The target is a Nif11 domain-containing protein from Chroococcales, and the sequence used may represent only one domain of it.

Target sequence: MDNTTQLTPEEIQHYRQQFKDYPEALDALDLIAETDGDLIKSAGLLAMETGVKIPTRAGEEDNILDKLAKKCRSIVCDDDFINDLMKDLLTVAVATLAAGGQIPISVATSVVIYLAKKGIKQWCQFNA

Starting minibinder, 63 residues: SISPEEKRKLEGIARRAEANMATLRGLLAGLDPEEDPEYRELALMYRNVRQAWEVATAILAAQ

In silico complex, binder last:
């Protein structure tokens, strides 16, 4: 079971508390809950709702969260962002990512949760 | 109830978001929404940056 793309109800509750002052992040968590914790499916729905363009998956091995993180790679793999994520400053990380303009807060919430679960240093090394 | 480190970082984010919005407004002012294909993409970028600015400033104002 790939737990980097799946949230338990307990994890969803935990993130809801961290993002309580971020209505758009809470929208992302509501959709994650509606898709039974599926970060991939919910991120696809969020991208459609918010107008974020995602390349089709035909002929590619990357999941949508990898594609979204790569879209923002210059921010995601910056040392300051990596350090913030490793310190569990998730609200700062989401706001930083959204401030770059490529993705809205709701999509950024899914990407940040994914990178936190996957391990951002390993992700950036593999996707260098 | 945010830490001093979080507060400082949110202040920096709000400042960067303000600068990015100013840049995007300038770029959008030079484009025709019906003739220039990049207009929609830049407008969505502006919306995303504004969301980040609004959240950061709301959290800071609550402190």
């Amino acid at each position: 079971m790939d737990n980097t793309t799946q949230l338990t109800p307990e994890e969803i509750q935990h993130y809801r508390q961290q993002f309580k002052d971020y209505p758009e992040a809470l929208d992302a968590l509501d959709l994650i809950a509606e898709t039974d914790g599926d970060l991939i499916k919910s991120a696809g729905l969020l991208a459609m709702e918010t107008g974020v363009k995602i390349p089709t998956r035909a002929g590619e091995e990357d999941n949508i969260l990898d594609k979204l993180a790569k879209k923002c790679r210059s921010i995601v793999c910056d040392d300051d962002f990596i350090n913030d994520l490793m310190k569990d400053l998730l609200t700062v990380a989401v706001a930083t990512l959204a401030a770059g303009g490529q993705i809205p807060i709701s999509v950024a919430t899914s990407v940040v949760i994914y990178l936190a679960k996957k391990g951002i240093k390993q992700w950036c090394q593999f996707n260098a | 109830s945010i830490s001093p480190e979080e507060k400082r970082k949110l202040e920096g984010i709000a400042r960067r978001a303000e600068a990015n919005m100013a840049t995007l407004r300038g770029l959008l002012a030079g484009l025709d929404p019906e003739e220039d294909p990049e207009y929609r993409e830049l407008a969505l970028m502006y919306r995303n940056v504004r969301q980040a600015w609004e959240v950061a400033t709301a959290i800071l104002a609550a402190q």

The site includes a largely nonpolar helical stretch of the target from Thr91 to Gly100, the adjoining loop leading to Ile105, and flanking residues such as Tyr22, Glu24, Thr50, Asp84 and Lys87. Two binder helices lie across it. All structures and outcomes described here are computed, so they are plausible predictions that no experiment has checked. Each design is built on, and compared with, the best so far, called the current lead.

## Design 1: R47Y

Arg47, on the binder's second helix, rests against target Thr50 and hydrogen-bonds to its backbone. The prediction places R47Y far below the starting design. Tyr47 makes no lasting contact, which suggests that the ring cannot replace arginine's long, flexible hydrogen-bond donor.

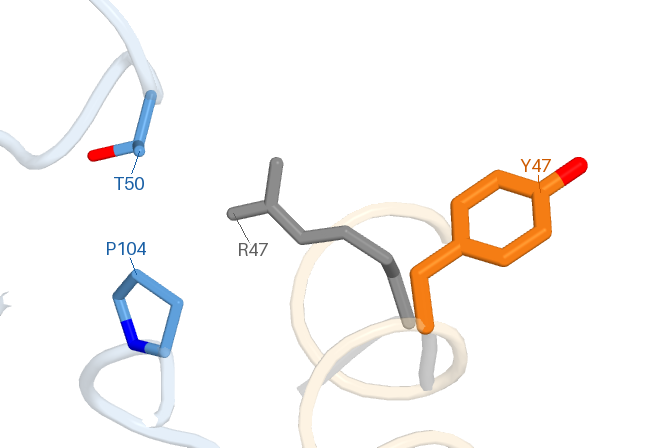
R47Y near target Thr50 and Pro104, with the old side chain in gray, the new one in orange and target residues in blue. These views use one predicted model apiece and draw its polar contacts as dashes; some don't hold up in repeat predictions, and the text doesn't count them.

## Design 2: E6Q/L44I

Glu6, on the first helix, lies against target Leu89 and Val92, while Leu44, on the second, grazes target Thr50, Gly51 and Gly101. With E6Q/L44I, the binder is predicted to bind far more loosely. Gln6 keeps both contacts, Ile44 brushes only Gly101, and binder Asn20 loses its hydrogen bond to the backbone of target Ala99. The helices may have shifted, but neither swap can be blamed alone.

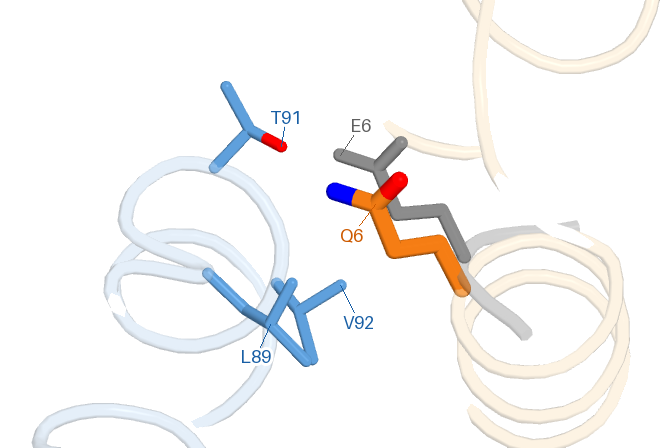
E6Q beside target Leu89, Thr91 and Val92.

## Design 3: K9V

Lys9, on the first helix, forms a salt bridge with target Asp84 and touches Leu89 and Val92. K9V produces much weaker predicted binding. The binder can no longer be placed reliably on the target, so contacts offer no explanation. One possibility is that valine, which branches close to the backbone, suits this helix poorly.

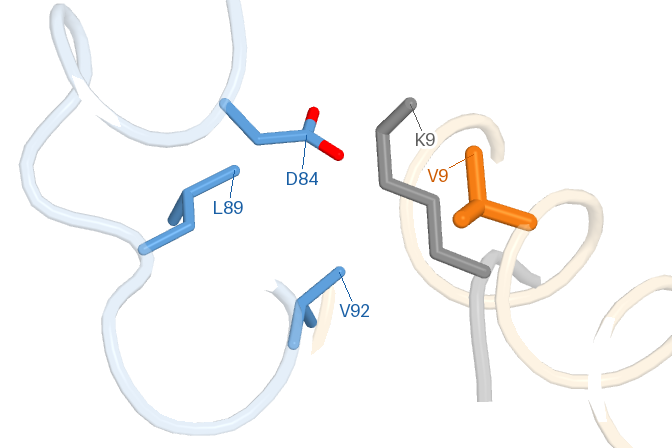
K9V with target Asp84, Leu89 and Val92.

## Design 4: L28M

Leu28 sits on the first helix, with no stable contact to the target. L28M yields a binder expected to grip more firmly, and it becomes the current lead. Met28 also stays clear of the target, leaving the gain unexplained by contacts.

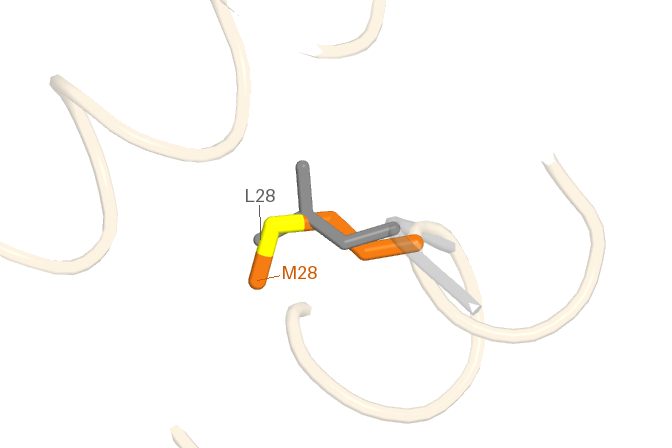
L28M, with no target residue near enough to draw.

## Design 5: I13V/Q51M

In the current lead, first-helix Ile13 touches target Ala95, and second-helix Gln51 meets target Glu24 and Ile105, hydrogen-bonding to the latter's backbone. Modelling puts I13V/Q51M about level with the lead, which is retained. Val13 touches Ala95 and Thr96, Met51 keeps only Glu24, and binder Arg47 stops packing against target Thr50. The swaps may each be mild, or may offset one another.

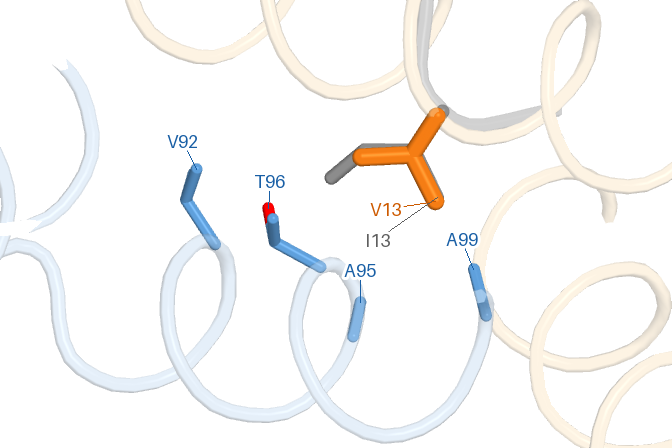
I13V among target Val92, Ala95, Thr96 and Ala99.

## Design 6: E6L

The binder's Glu6 holds a negative charge against the target's nonpolar Leu89 and Val92. With E6L, predicted binding is far tighter, and the swap is carried forward. Leu6 itself only skims target Thr91 and Val92. Elsewhere, binder Val49 gains a backbone-to-backbone hydrogen bond with target Ala98 and contact with Ala99, binder Ala52 reaches target Ala95, and binder Glu5 no longer sits near the like charge of target Asp84. Removing the charge at position 6 probably lets the whole binder settle better.

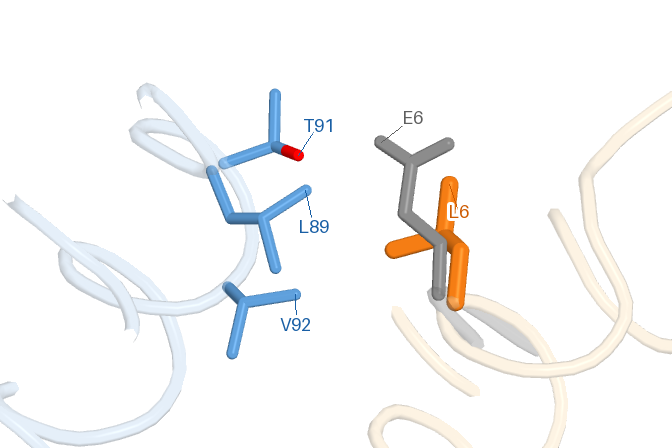
E6L facing target Leu89, Thr91 and Val92.

## Design 7: L6V/L10Y

Binder Leu6 lightly touches target Thr91 and Val92, and Leu10, one turn along, just reaches target Tyr22. L6V/L10Y produces tighter modelled binding and becomes the current lead. Val6 grazes target Leu89 and Val92, while Tyr10 hydrogen-bonds to Tyr22 and Thr91 and rests on Val92. These additions seem to outweigh the loss of the binder's Val49 backbone bond and of its Ile13 and Ile59 contacts with target Val92 and Asp21, respectively. The gain belongs to the pair.

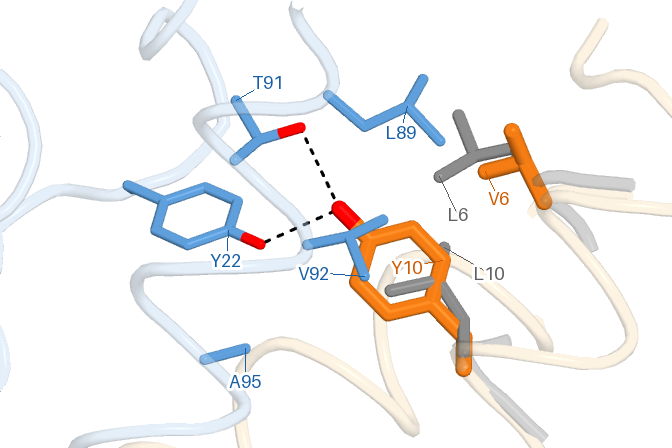
L6V/L10Y with target Tyr22, Leu89, Thr91, Val92 and Ala95.

## Design 8: E5Y

Glu5, early in the binder's first helix, forms a salt bridge with target Lys87. E5Y gives a binder predicted to hold about as firmly, and is not kept. Tyr5 hydrogen-bonds to target Asp84 and leans on Leu89, which binder Lys9 ceases to touch. One set of contacts appears to substitute for another.

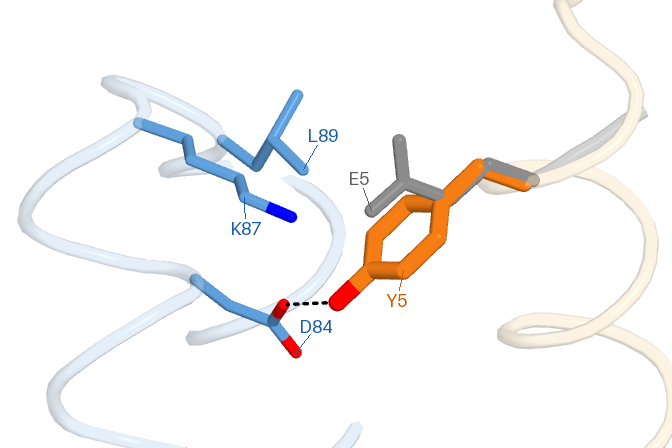
E5Y near target Asp84, Lys87 and Leu89.

## Design 9: V6E/N48D

Binder Val6 brushes target Leu89 and Val92. Second-helix Asn48 nestles against target Gly101, Ile103 and Pro104, hydrogen-bonding to the Gly101 backbone. The computed ranking puts V6E/N48D far below the current lead. Glu6 touches Leu89, and Asp48 stays against the loop without the hydrogen bond. Binder Lys9 and Val49 lose target Leu89 and Ala99, respectively. Either acid could be costly, since one returns charge to a nonpolar patch and the other lacks asparagine's donor group.

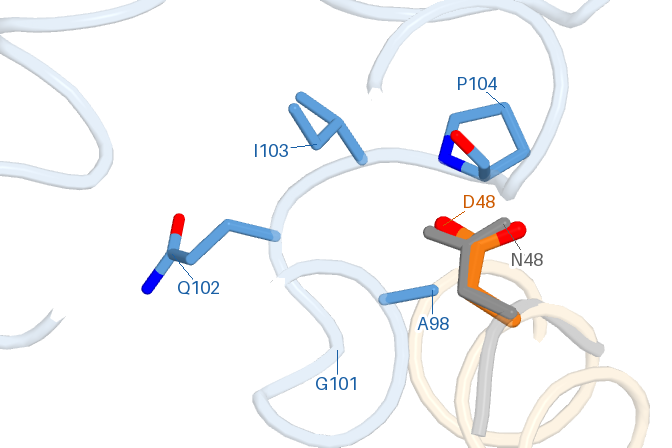
N48D beside target Ala98 and the loop from Gly101 to Pro104.

## Design 10: K9A

In the current lead, Lys9 still pairs with target Asp84 and lies along Leu89 and Val92. With K9A, the binder is expected to bind much as before, and the lead stands. Ala9 touches only Val92. The salt bridge thus seems dispensable in this background, at least when a small, helix-favoring residue takes its place.

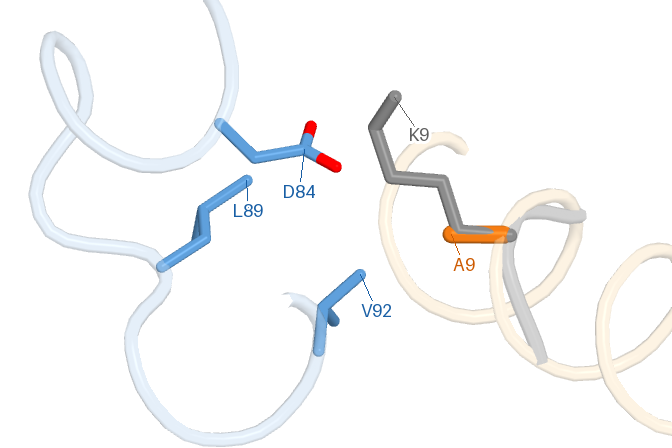
K9A with target Asp84, Leu89 and Val92.

## Design 11: I59F

Ile59, near the end of the second helix, makes marginal contact with target Tyr22. I59F leaves predicted binding essentially unaltered and is not adopted. Phe59 finds no consistent partner, and binder Glu5 comes near the like-charged target Asp84. Position 59 is probably too peripheral for extra bulk to help.

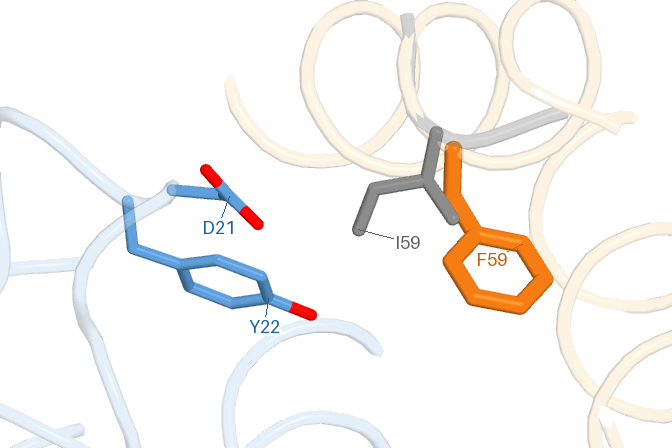
I59F near target Asp21 and Tyr22.

## Design 12: K9V/M45E

Binder Lys9 spans target Asp84, Leu89 and Val92, and second-helix Met45 covers target Gly101. K9V/M45E yields a binder modelled to grip less firmly than the current lead. Val9 retains only Val92, Glu45 still meets Gly101, and binder Val49 loses target Ala99. Alanine gives up the same contacts at position 9 without penalty, so valine's poor fit to a helix, the new charge at 45, or both are likelier causes.

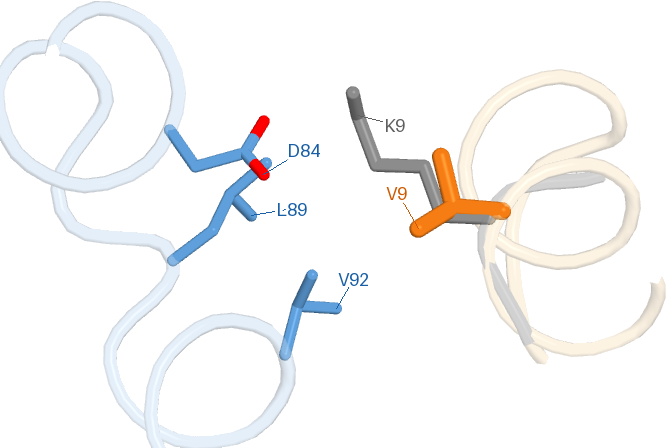
K9V opposite target Asp84, Leu89 and Val92.

## Design 13: R47V/V55W

On the second helix, Arg47 hydrogen-bonds to the backbone of target Thr50, and Val55 sits against target Tyr22 and Ile105. The prediction ranks R47V/V55W below the current lead. Val47 has no stable contact, whereas Trp55 keeps both partners. Binder Ile59 settles on Tyr22, and binder Val49 leaves target Ala99. Losing the arginine's bond would be consistent with R47Y, although tryptophan's bulk may also contribute.

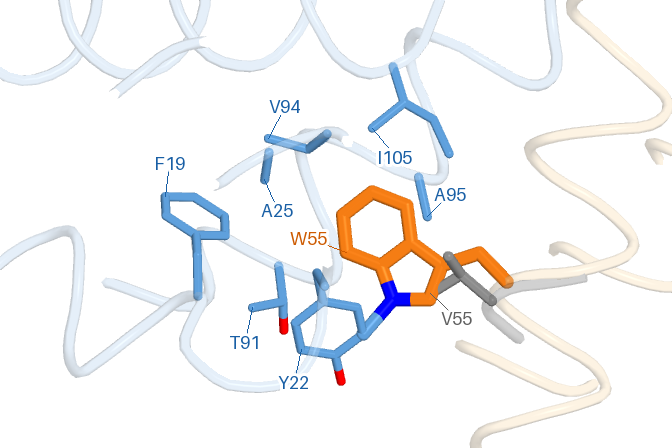
V55W among target residues including Tyr22, Val94, Ala95 and Ile105.

## Design 14: Y10F

The binder's Tyr10 hydrogen-bonds to target Tyr22 and Thr91 and lies on Val92. With Y10F, computed binding is about the same, and tyrosine stays in the lead. Phe10 lacks those bonds but presses against Thr91 and Val92, while binder Ile13 and Ile59 gain packing with target Val92 and Tyr22, respectively. The ring may therefore matter more than its hydroxyl, or the added packing may compensate.

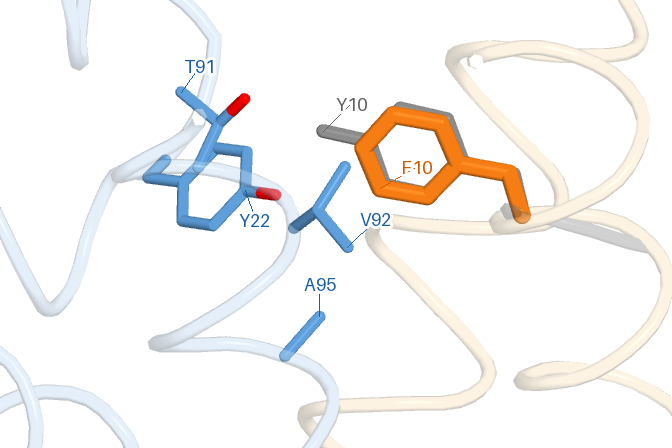
Y10F with target Tyr22, Thr91, Val92 and Ala95.

## Design 15: N48V

Binder Asn48 contacts target Gly101, Ile103 and Pro104, with a hydrogen bond to the Gly101 backbone. N48V produces weaker predicted binding. Val48 touches target Ala98, Gly101 and Pro104 but cannot make that bond. Binder Arg47 also loses its bond to target Thr50, and binder Val49 its contact with target Ala99. Together with the aspartate variant, this suggests that the loop prefers a side-chain hydrogen-bond donor.

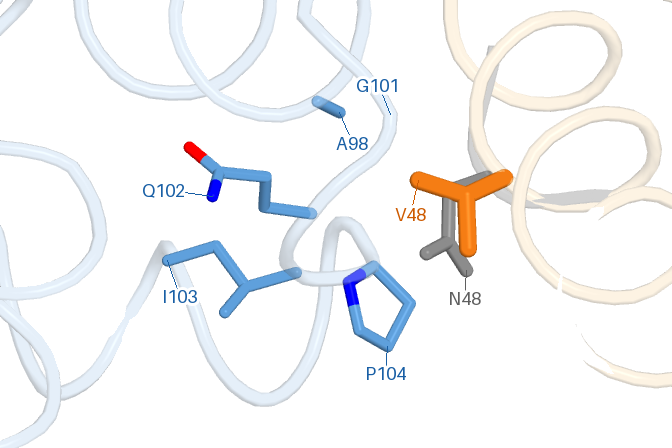
N48V against target Ala98, Gly101, Gln102, Ile103 and Pro104.

## Design 16: Q51N

Binder Gln51 touches target Glu24 and Ile105 and hydrogen-bonds to the Ile105 backbone. Q51N yields a binder expected to grip about as firmly, so the lead is unchanged. The shorter Asn51 gives up Ile105 and hydrogen-bonds to Glu24, apparently an even exchange. Binder Ile59 gains packing with target Tyr22, while binder Val49 loses target Ala99.

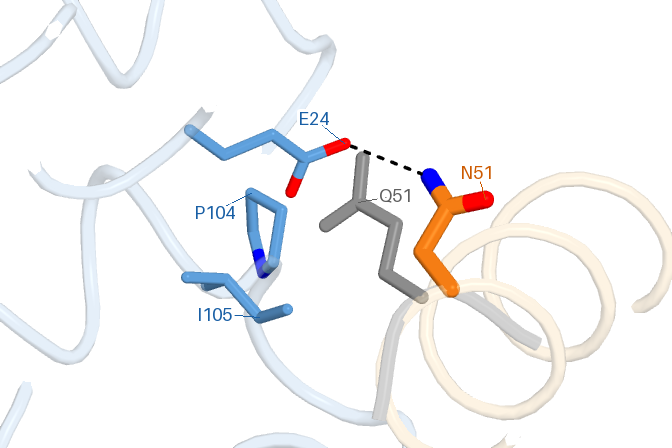
Q51N near target Glu24, Pro104 and Ile105.

## What the target wants from a binder

The best overall is design 7, which carries E6V/L10Y/L28M relative to the start. It is predicted to bind far better than the start, through a confidently modelled interface.

Final sequence: SISPEVKRKYEGIARRAEANMATLRGLMAGLDPEEDPEYRELALMYRNVRQAWEVATAILAAQ

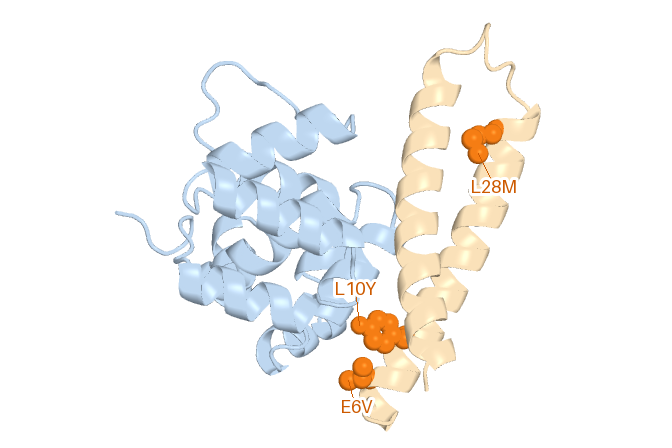
The final complex, with the target in pale blue, the binder in pale orange and the side chains of E6V/L10Y/L28M as orange spheres.

The predictions favor a largely nonpolar face against the target's helix: an uncharged aliphatic residue at binder position 6, an aromatic ring at 10, and compact hydrophobic residues at 13, 49, 52 and 55. Around this face, binder Asn20, Arg47 and Asn48 hydrogen-bond to the target backbone at Ala99, Thr50 and Gly101, and single swaps support keeping Arg47 and Asn48. Methionine is favored at 28 without an evident interface role, while positions 5, 51 and 59 tolerate the alternatives tried, and 9 accepts lysine or alanine.

The same predictions argue against glutamate at binder position 6, valine at 9, and side chains at 47 or 48 that give up the bonds to the target backbone. Glutamine at 6, isoleucine at 44, glutamate at 45 and tryptophan at 55 also warrant caution, although each appears only alongside another swap.